# Mutating a minibinder against an Ea22-like protein

The starting design was an 86-residue minibinder, two helices joined by a proline-rich loop, with no dependable position on its target, an ead/Ea22-like family protein from Escherichia coli. Nothing here was measured: every structure and every effect on binding came from a predictive model.

Target sequence: MSEIDYQELREVTEAIKVVATPPKLRAFRMKVTPQVVLALLDENESMYRDLMARNGEIEGLRKLVAEFEGYRSNLIVTIKEVTNA

Starting binder sequence: SKAEKILDKREKAMEKNKEWLEKVLERLDKQPPPPGLSPPPEEEMEEKKEKLKEIIEDFKEEIEEELEELKENKEVFSKILEKALS

Predicted structure:
């Protein structure tokens, strides 16, 4: 259950997408078991959790951008004060 | 379907993050040179900006790869569920 053969699943699914003949439906059902469906659901939930972790990284980047832009702004103000601009 | 809606939500969230990263890159590229800055402060500021851009671009590339993987899985997943439910 830790490895899903996406190419095989794609092949059997594409075969019945065009024409769902009895042999092709049997091949699909032999490969697309309840265990495979549950594994696919688990992988999608894992991708969602990874996306939430990405949101945390985005928040960290937002802080870094703000720190840089604040640094730039303070430097510009300091130079203006020194030069009487 | 319910599964399709969940996948669509995940895809939209990843696309929103990518869009924000692109906007930050655009904003940094449009910053005018500060008037009156002399080297080295100007050089240090530009070095910090370029380093930040590299970090953002690397992260954007990772998101693009994950988006491509999500779209492939979503296509397979949706078709499998459709046939399983029919």
């Amino acid at each position: 259950m830790s490895e899903i053969d996406y190419q095989e699943l794609r092949e059997v699914t594409e075969a019945i997408k065009v024409v769902a003949t009895p042999p092709k439906l049997r091949a699909f059902r032999m490969k697309v078991t309840p265990q495979v469906v549950l594994a696919l659901l688990d992988e999608n939930e894992s991708m969602y959790r990874d996306l939430m972790a990405r949101n945390g990284e985005i928040e960290g980047l937002r802080k870094l951008v703000a720190e840089f832009e604040g640094y730039r702004s303070n430097l510009i103000v300091t130079i203006k004060e020194v030069t009487n601009a | 379907s319910k599964a399709e809606k969940i996948l669509d939500k995940r895809e939209k969230a990843m696309e929103k993050n990518k869009e924000w990263l692109e906007k930050v890159l655009e904003r940094l590229d449009k910053q005018p040179p500060p008037p009156g800055l002399s080297p080295p402060p100007e050089e240090e500021m530009e070095e910090k900006k370029e380093k930040l851009k590299e970090i953002i671009e690397d992260f954007k590339e990772e998101i693009e790869e994950e988006l491509e993987e999500l779209k492939e899985n979503k296509e397979v997943f949706s078709k499998i569920l459709e046939k399983a439910l029919s």

Each new design carried one or more mutations and was compared with the working design, the best one up to that point.

## The binder's two helices and connecting loop

The first design made the loop mutation P32F. With the binder's placement uncertain, the proline had no known partners. Computed binding went down, and the placement stayed unresolved, leaving no contacts to explain the drop.

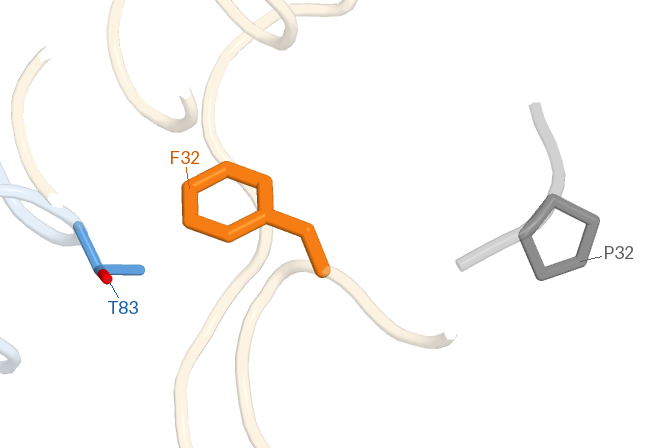
P32F near target T83, with the old binder overlaid on the new pose, the old side chain gray, the new one orange and target residues blue. Each close-up shows one of several predicted models, with close polar atoms joined by dashes; a bond that most other predictions lack is treated as absent in the text.

E44P and E72I replaced two glutamates in the second helix, neither with an assignable contact. Computed binding fell, again without a reliable pose. Proline tends to disrupt helices, but its effect could not be separated from that of isoleucine.

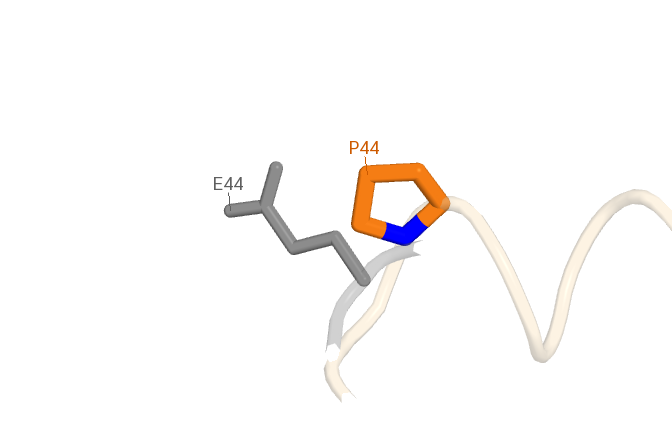
E44P, with the old binder overlaid on the new pose and no target residue near enough to draw.

Next came R10K in the first helix with M45F, L52R and I56M in the second, all at positions without established partners. Together they lowered computed binding. The binder still had no settled placement, so the cause remained unknown.

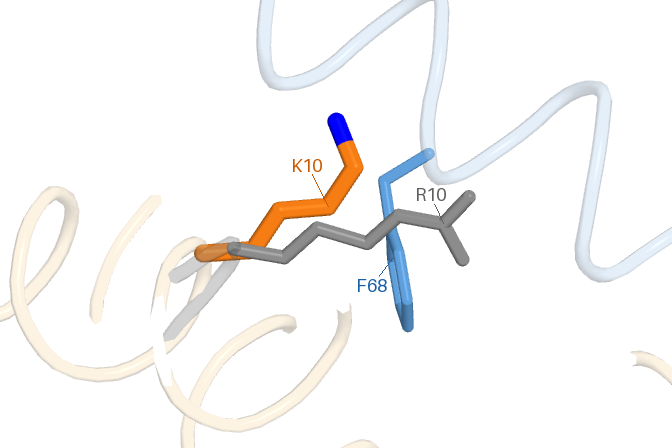
R10K near target F68, with the old binder overlaid on the new pose.

E66T changed another second-helix glutamate whose contacts were undefined. Computed binding went up, and this became the working design. The binder now took a definite pose, with T66 grazing target L51 and R54. A short, uncharged side chain may have fitted beside the leucine more easily, though such light contact hardly explained the whole change.

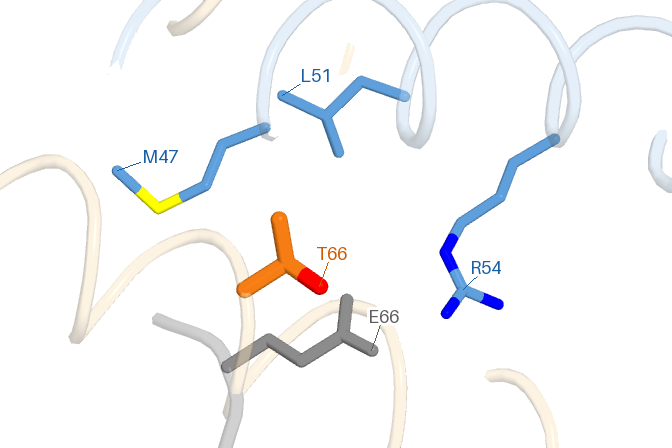
E66T with target M47, L51 and R54.

One design combined G36M, E44W, I63D and K83F. Binder G36 had brushed target I79, E44 had brushed target Y71, I63 had no consistent partner, and K83 had rested on target I16. Computed binding dropped sharply, and the pose became uncertain again. Added bulk or the new charge could have been responsible, but no mutation could be singled out.

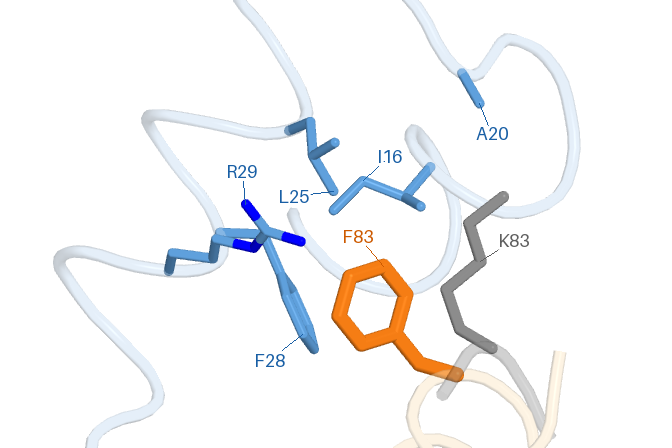
K83F with target I16, A20, L25, F28 and R29.

R27K altered a first-helix residue that formed a salt bridge with target E69. Computed binding rose, and the mutation was kept. Lysine preserved the bridge, while binder Q31 gained a hydrogen bond to the same glutamate. The slimmer charged group perhaps left room for both.

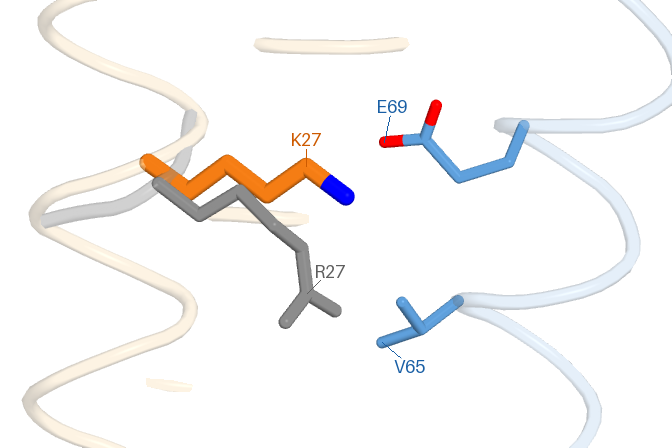
R27K with target V65 and E69.

L70V shortened a second-helix leucine lying against target M47 and Y48. Down went computed binding. Valine touched target M47 and L51 but not Y48, and binder M45 lost target R72. Although contacts appeared elsewhere, the lost reach to the tyrosine may have mattered more.

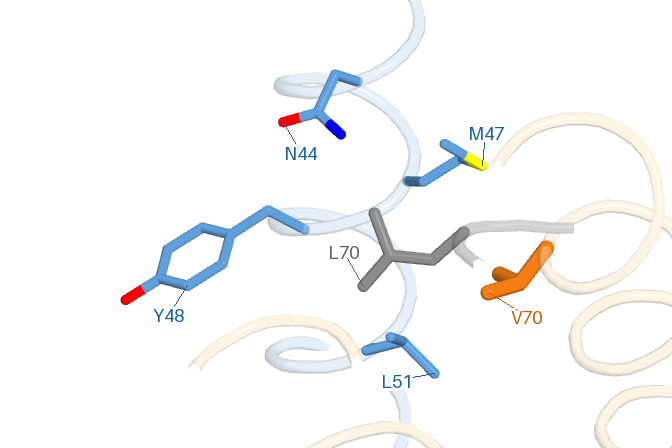
L70V with target N44, M47, Y48 and L51.

L7A trimmed another leucine on target Y48, this one in the first helix. Computed binding held about level, and the working design kept leucine. Alanine still reached the tyrosine, suggesting that a long side chain was unnecessary here.

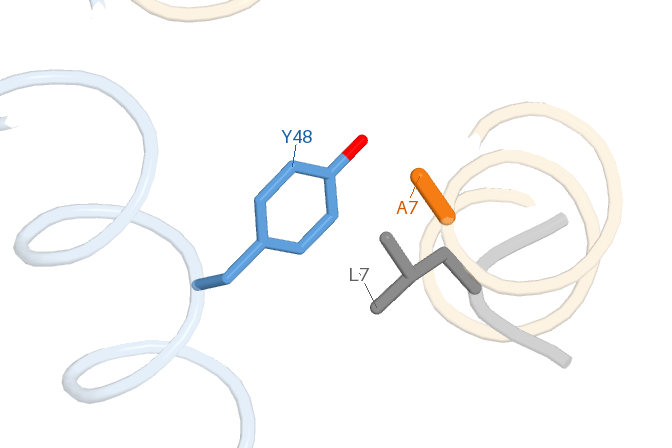
L7A with target Y48.

## Around target F68, Y71 and L75

M45L and E69A were made together in the second helix. Binder M45 had packed against target F68, Y71, R72 and L75, while binder E69 only skimmed target M47. The pair raised computed binding and was carried forward. Leucine kept all four partners, alanine still skimmed the methionine, and binder L52 gained target L64. Either a less flexible side chain in the patch or the removal of a charge could have helped.

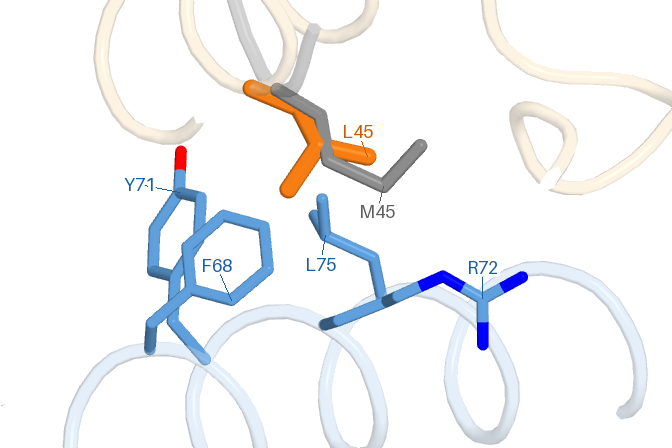
M45L with target F68, Y71, R72 and L75.

L45A then cut back the leucine that met those four target residues. Computed binding declined. Alanine retained only target Y71, and the loop's contacts shifted: binder P34 exchanged target R72 and I76 for L75, which binder L37 lost. Position 45 apparently needed enough bulk to fill the patch and support the neighboring loop.

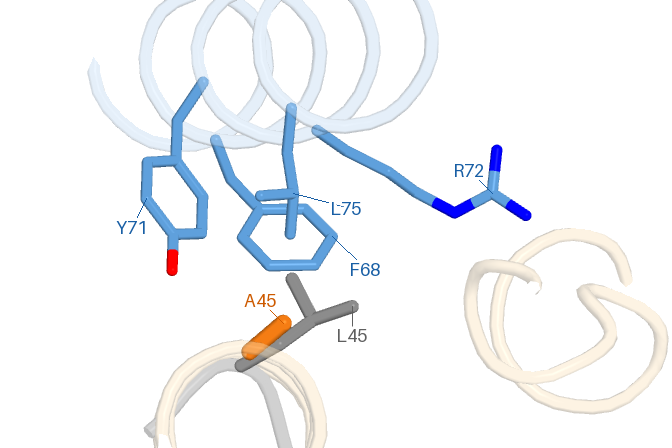
L45A with target F68, Y71, R72 and L75.

The next design joined L45F, I56V, F59T and K79L. Binder L45 had covered the same patch, I56 had grazed target V65, and F59 had lain across target R54, E57, I58 and L61. Binder K79 had paired with target E14 but sat near the positive target K17. Computed binding increased, and all four entered the working design.

F45 met target F68, Y71 and R72, V56 and T59 touched target L61, the former only lightly, and L79 lay on target T13 and E14. Aromatic packing or relief of charge repulsion may have contributed. Phenylalanine at 45 had also appeared in an earlier combination that lost ground, so it was no guarantee by itself.

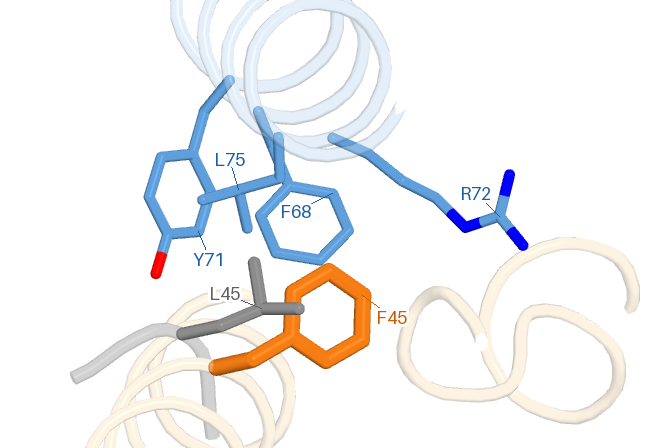
L45F with target F68, Y71, R72 and L75.

L52F, A69S and K74S followed. Binder L52 had packed against target V65 and F68, A69 had skimmed target M47, and K74 had lightly touched target N44 and Y48. The result was a large fall in computed binding. F52 added target L64 and S74 hydrogen-bonded to target N44, but binder L7 and E11 lost interactions with target Y48. The larger ring may have shifted the helices, although the serines could also have been responsible.

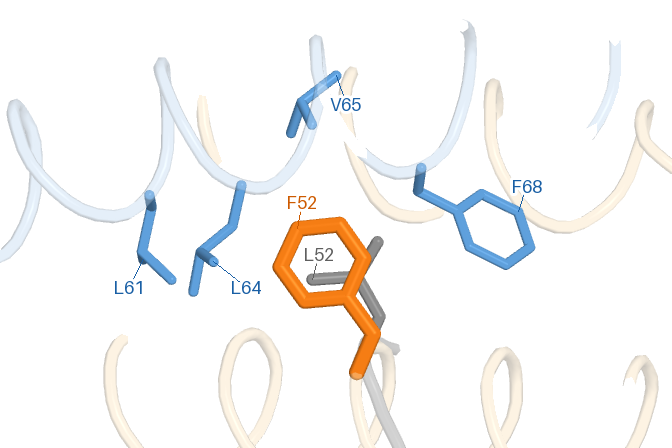
L52F with target L61, L64, V65 and F68.

L37I and L67I swapped two leucines for their isomer. Binder L37 in the loop had rested on target L75 and I79, and L67 in the second helix on target L51. Computed binding went down. I37 kept only target I79, I67 had no steady partner, and binder E11 lost target Y48. Isoleucine branches closer to the backbone, which probably suited one or both sites less well.

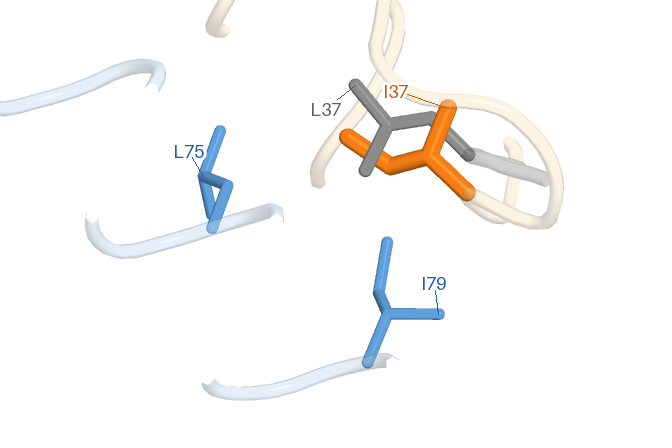
L37I with target L75 and I79.

## Along the flanks and toward the binder's ends

E11A, K48Y, L67R and L70W made up the next design. Binder E11 had hydrogen-bonded to target Y48, K48 had lain on target Y71, L67 on target L51, and L70 on target M47 and Y48. Computed binding fell steeply. The new tyrosine gained packing and a backbone hydrogen bond with target F68, but A11 and R67 had no stable partners, and W70 met target N44 and M47 instead of Y48. Loosening the hold around target Y48 and L51 was a plausible cause.

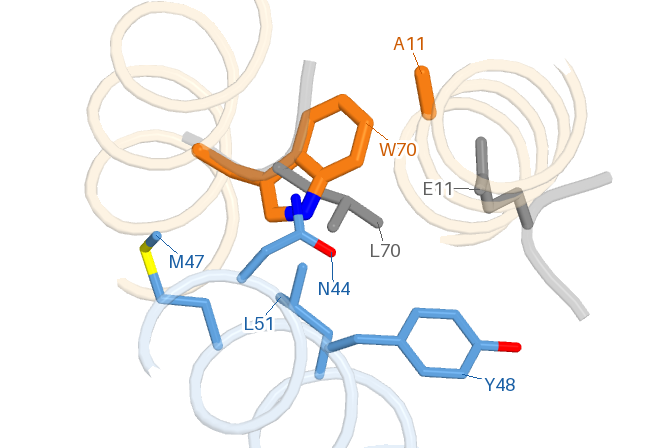
L70W and E11A with target N44, M47, Y48 and L51.

P39K replaced a proline at the start of the second helix that made no lasting target contact. Computed binding was essentially unchanged, and the mutation was set aside. Lysine found no partner either, consistent with a position outside the interface.

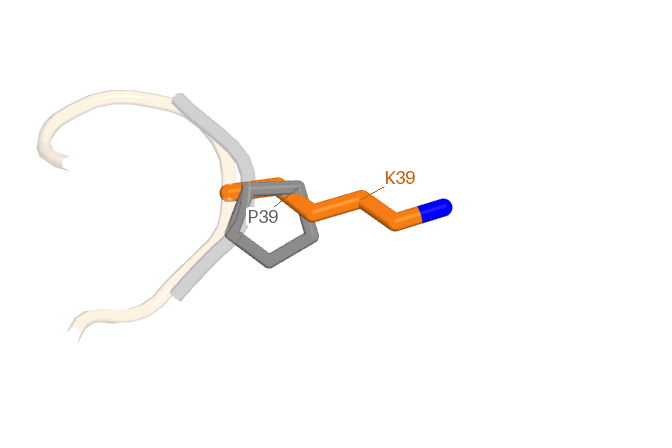
P39K, with no target residue near enough to draw.

E62K reversed the charge of a residue that formed a salt bridge with target R54 while sitting near the negative target E57. This left computed binding about where it was, and the working design stood. Lysine still packed on the arginine, but now as a like charge, so it may have traded one repulsion for another.

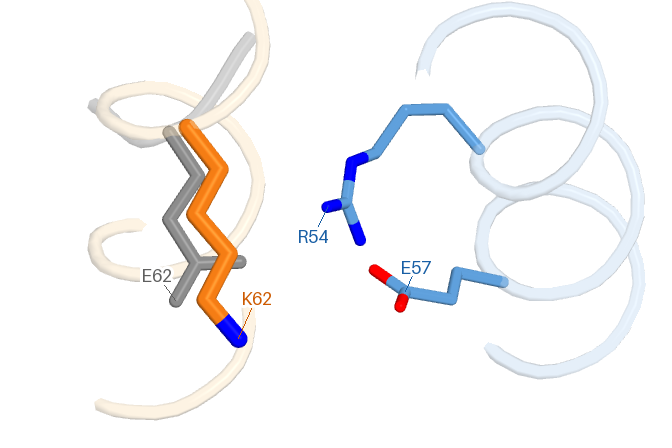
E62K with target R54 and E57.

E44L, K49E and E75A came as a set. Binder E44 had brushed target Y71, K49 had rested on target F68, and E75 had formed a salt bridge with target R10. Computed binding hardly moved, and none was adopted. The first two positions kept their contacts, while A75 merely grazed the arginine. That bridge seemed dispensable, unless the other mutations offset its loss.

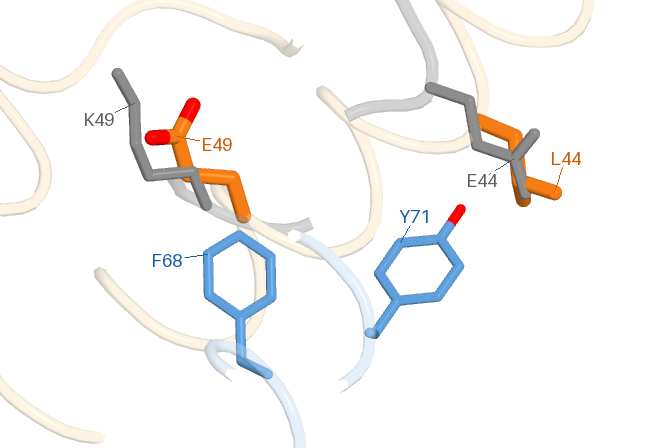
K49E and E44L with target F68 and Y71.

E62K returned alongside I55K and K83V. Binder I55 had packed on target L61, E62 had bridged to target R54, and K83 had lain against target I16 and K17. Computed binding climbed, making this the working design. V83 nestled among target T13, I16, K17 and F28, K62 now bridged to target E57, and K55 lightly touched target L61 and L64. Since E62K alone had been neutral, the gain probably required at least one of its companions, with valine's wider nonpolar contact a reasonable candidate.

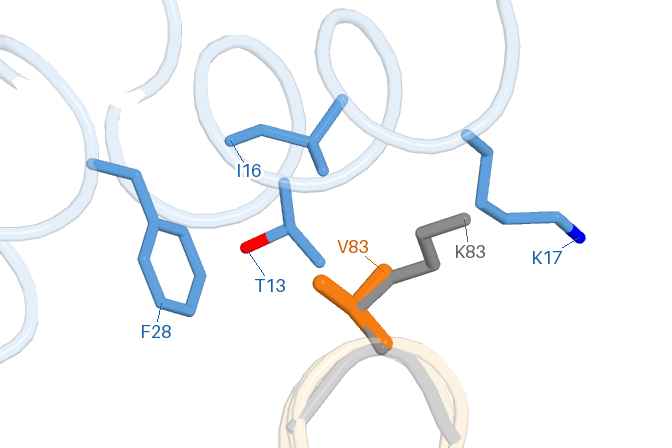
K83V with target T13, I16, K17 and F28.

Another design brought together L7W, K27Y, P35M and I80R. Binder L7 had touched target Y48, K27 had paired with target E69, P35 had grazed target I79, and I80 had packed on target V32. Computed binding decreased. W7 added target M52 and M35 changed little, but Y27 gave up the salt bridge, and R80 brought a charge against target F28 and V32. Either of those last two changes may have outweighed the added packing.

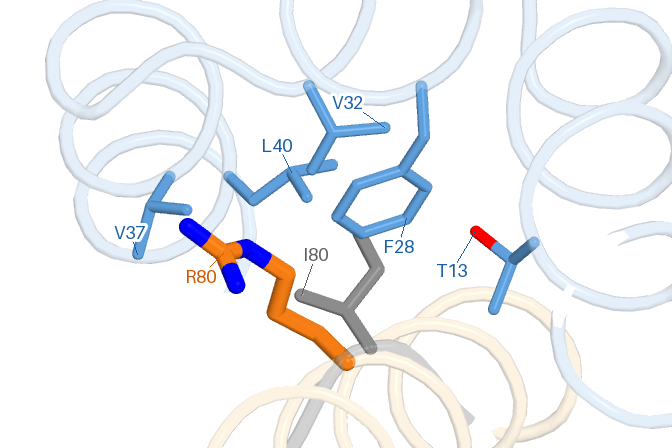
I80R with target T13, F28, V32, V37 and L40.

## What this target wants from a binder

The best design overall was the one completed by I55K, E62K and K83V. It also carried R27K, M45F, I56V, F59T, E66T, E69A and K79L. Its computed binding was far above that of the start, and its interface was predicted with confidence.

Final binder sequence: SKAEKILDKREKAMEKNKEWLEKVLEKLDKQPPPPGLSPPPEEEFEEKKEKLKEKVEDTKEKIEETLEALKENKEVFSLILEVALS

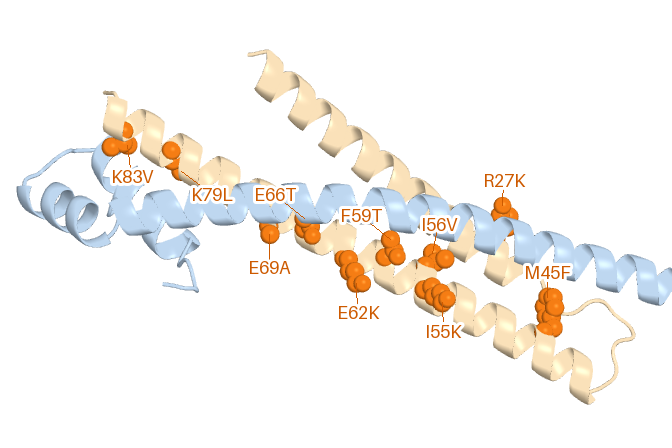
The final complex, with the target pale blue, the binder pale orange and side chains that differ from the start as orange spheres.

The predictions favored a long, mostly nonpolar interface along the target's helices. At one end, they favored a large hydrophobic side chain, leucine or phenylalanine, at binder position 45 against target F68, Y71, R72 and L75, with binder L37 and L52 packing nearby. In the middle, they favored uncharged threonine at 66 and leucines at 67 and 70 against target M47, Y48 and L51. At the other end, the preferred combinations had nonpolar binder L79, I80 and V83 against target T13, E14, I16, F28 and V32.

Among polar contacts, the predictions favored lysine at binder position 27 beside target E69, and the best design retained the hydrogen bond from binder E11 to target Y48. Binder positions 7, 39 and 62 tolerated the single mutations tried.

The changes to avoid, by these predictions, were shrinking binder position 45 or 70 and, less certainly because they came in groups, placing charges at 67 or 80 or loosening several contacts with target Y48 at once. New contacts from bulkier side chains did not reliably raise computed binding when established ones were lost.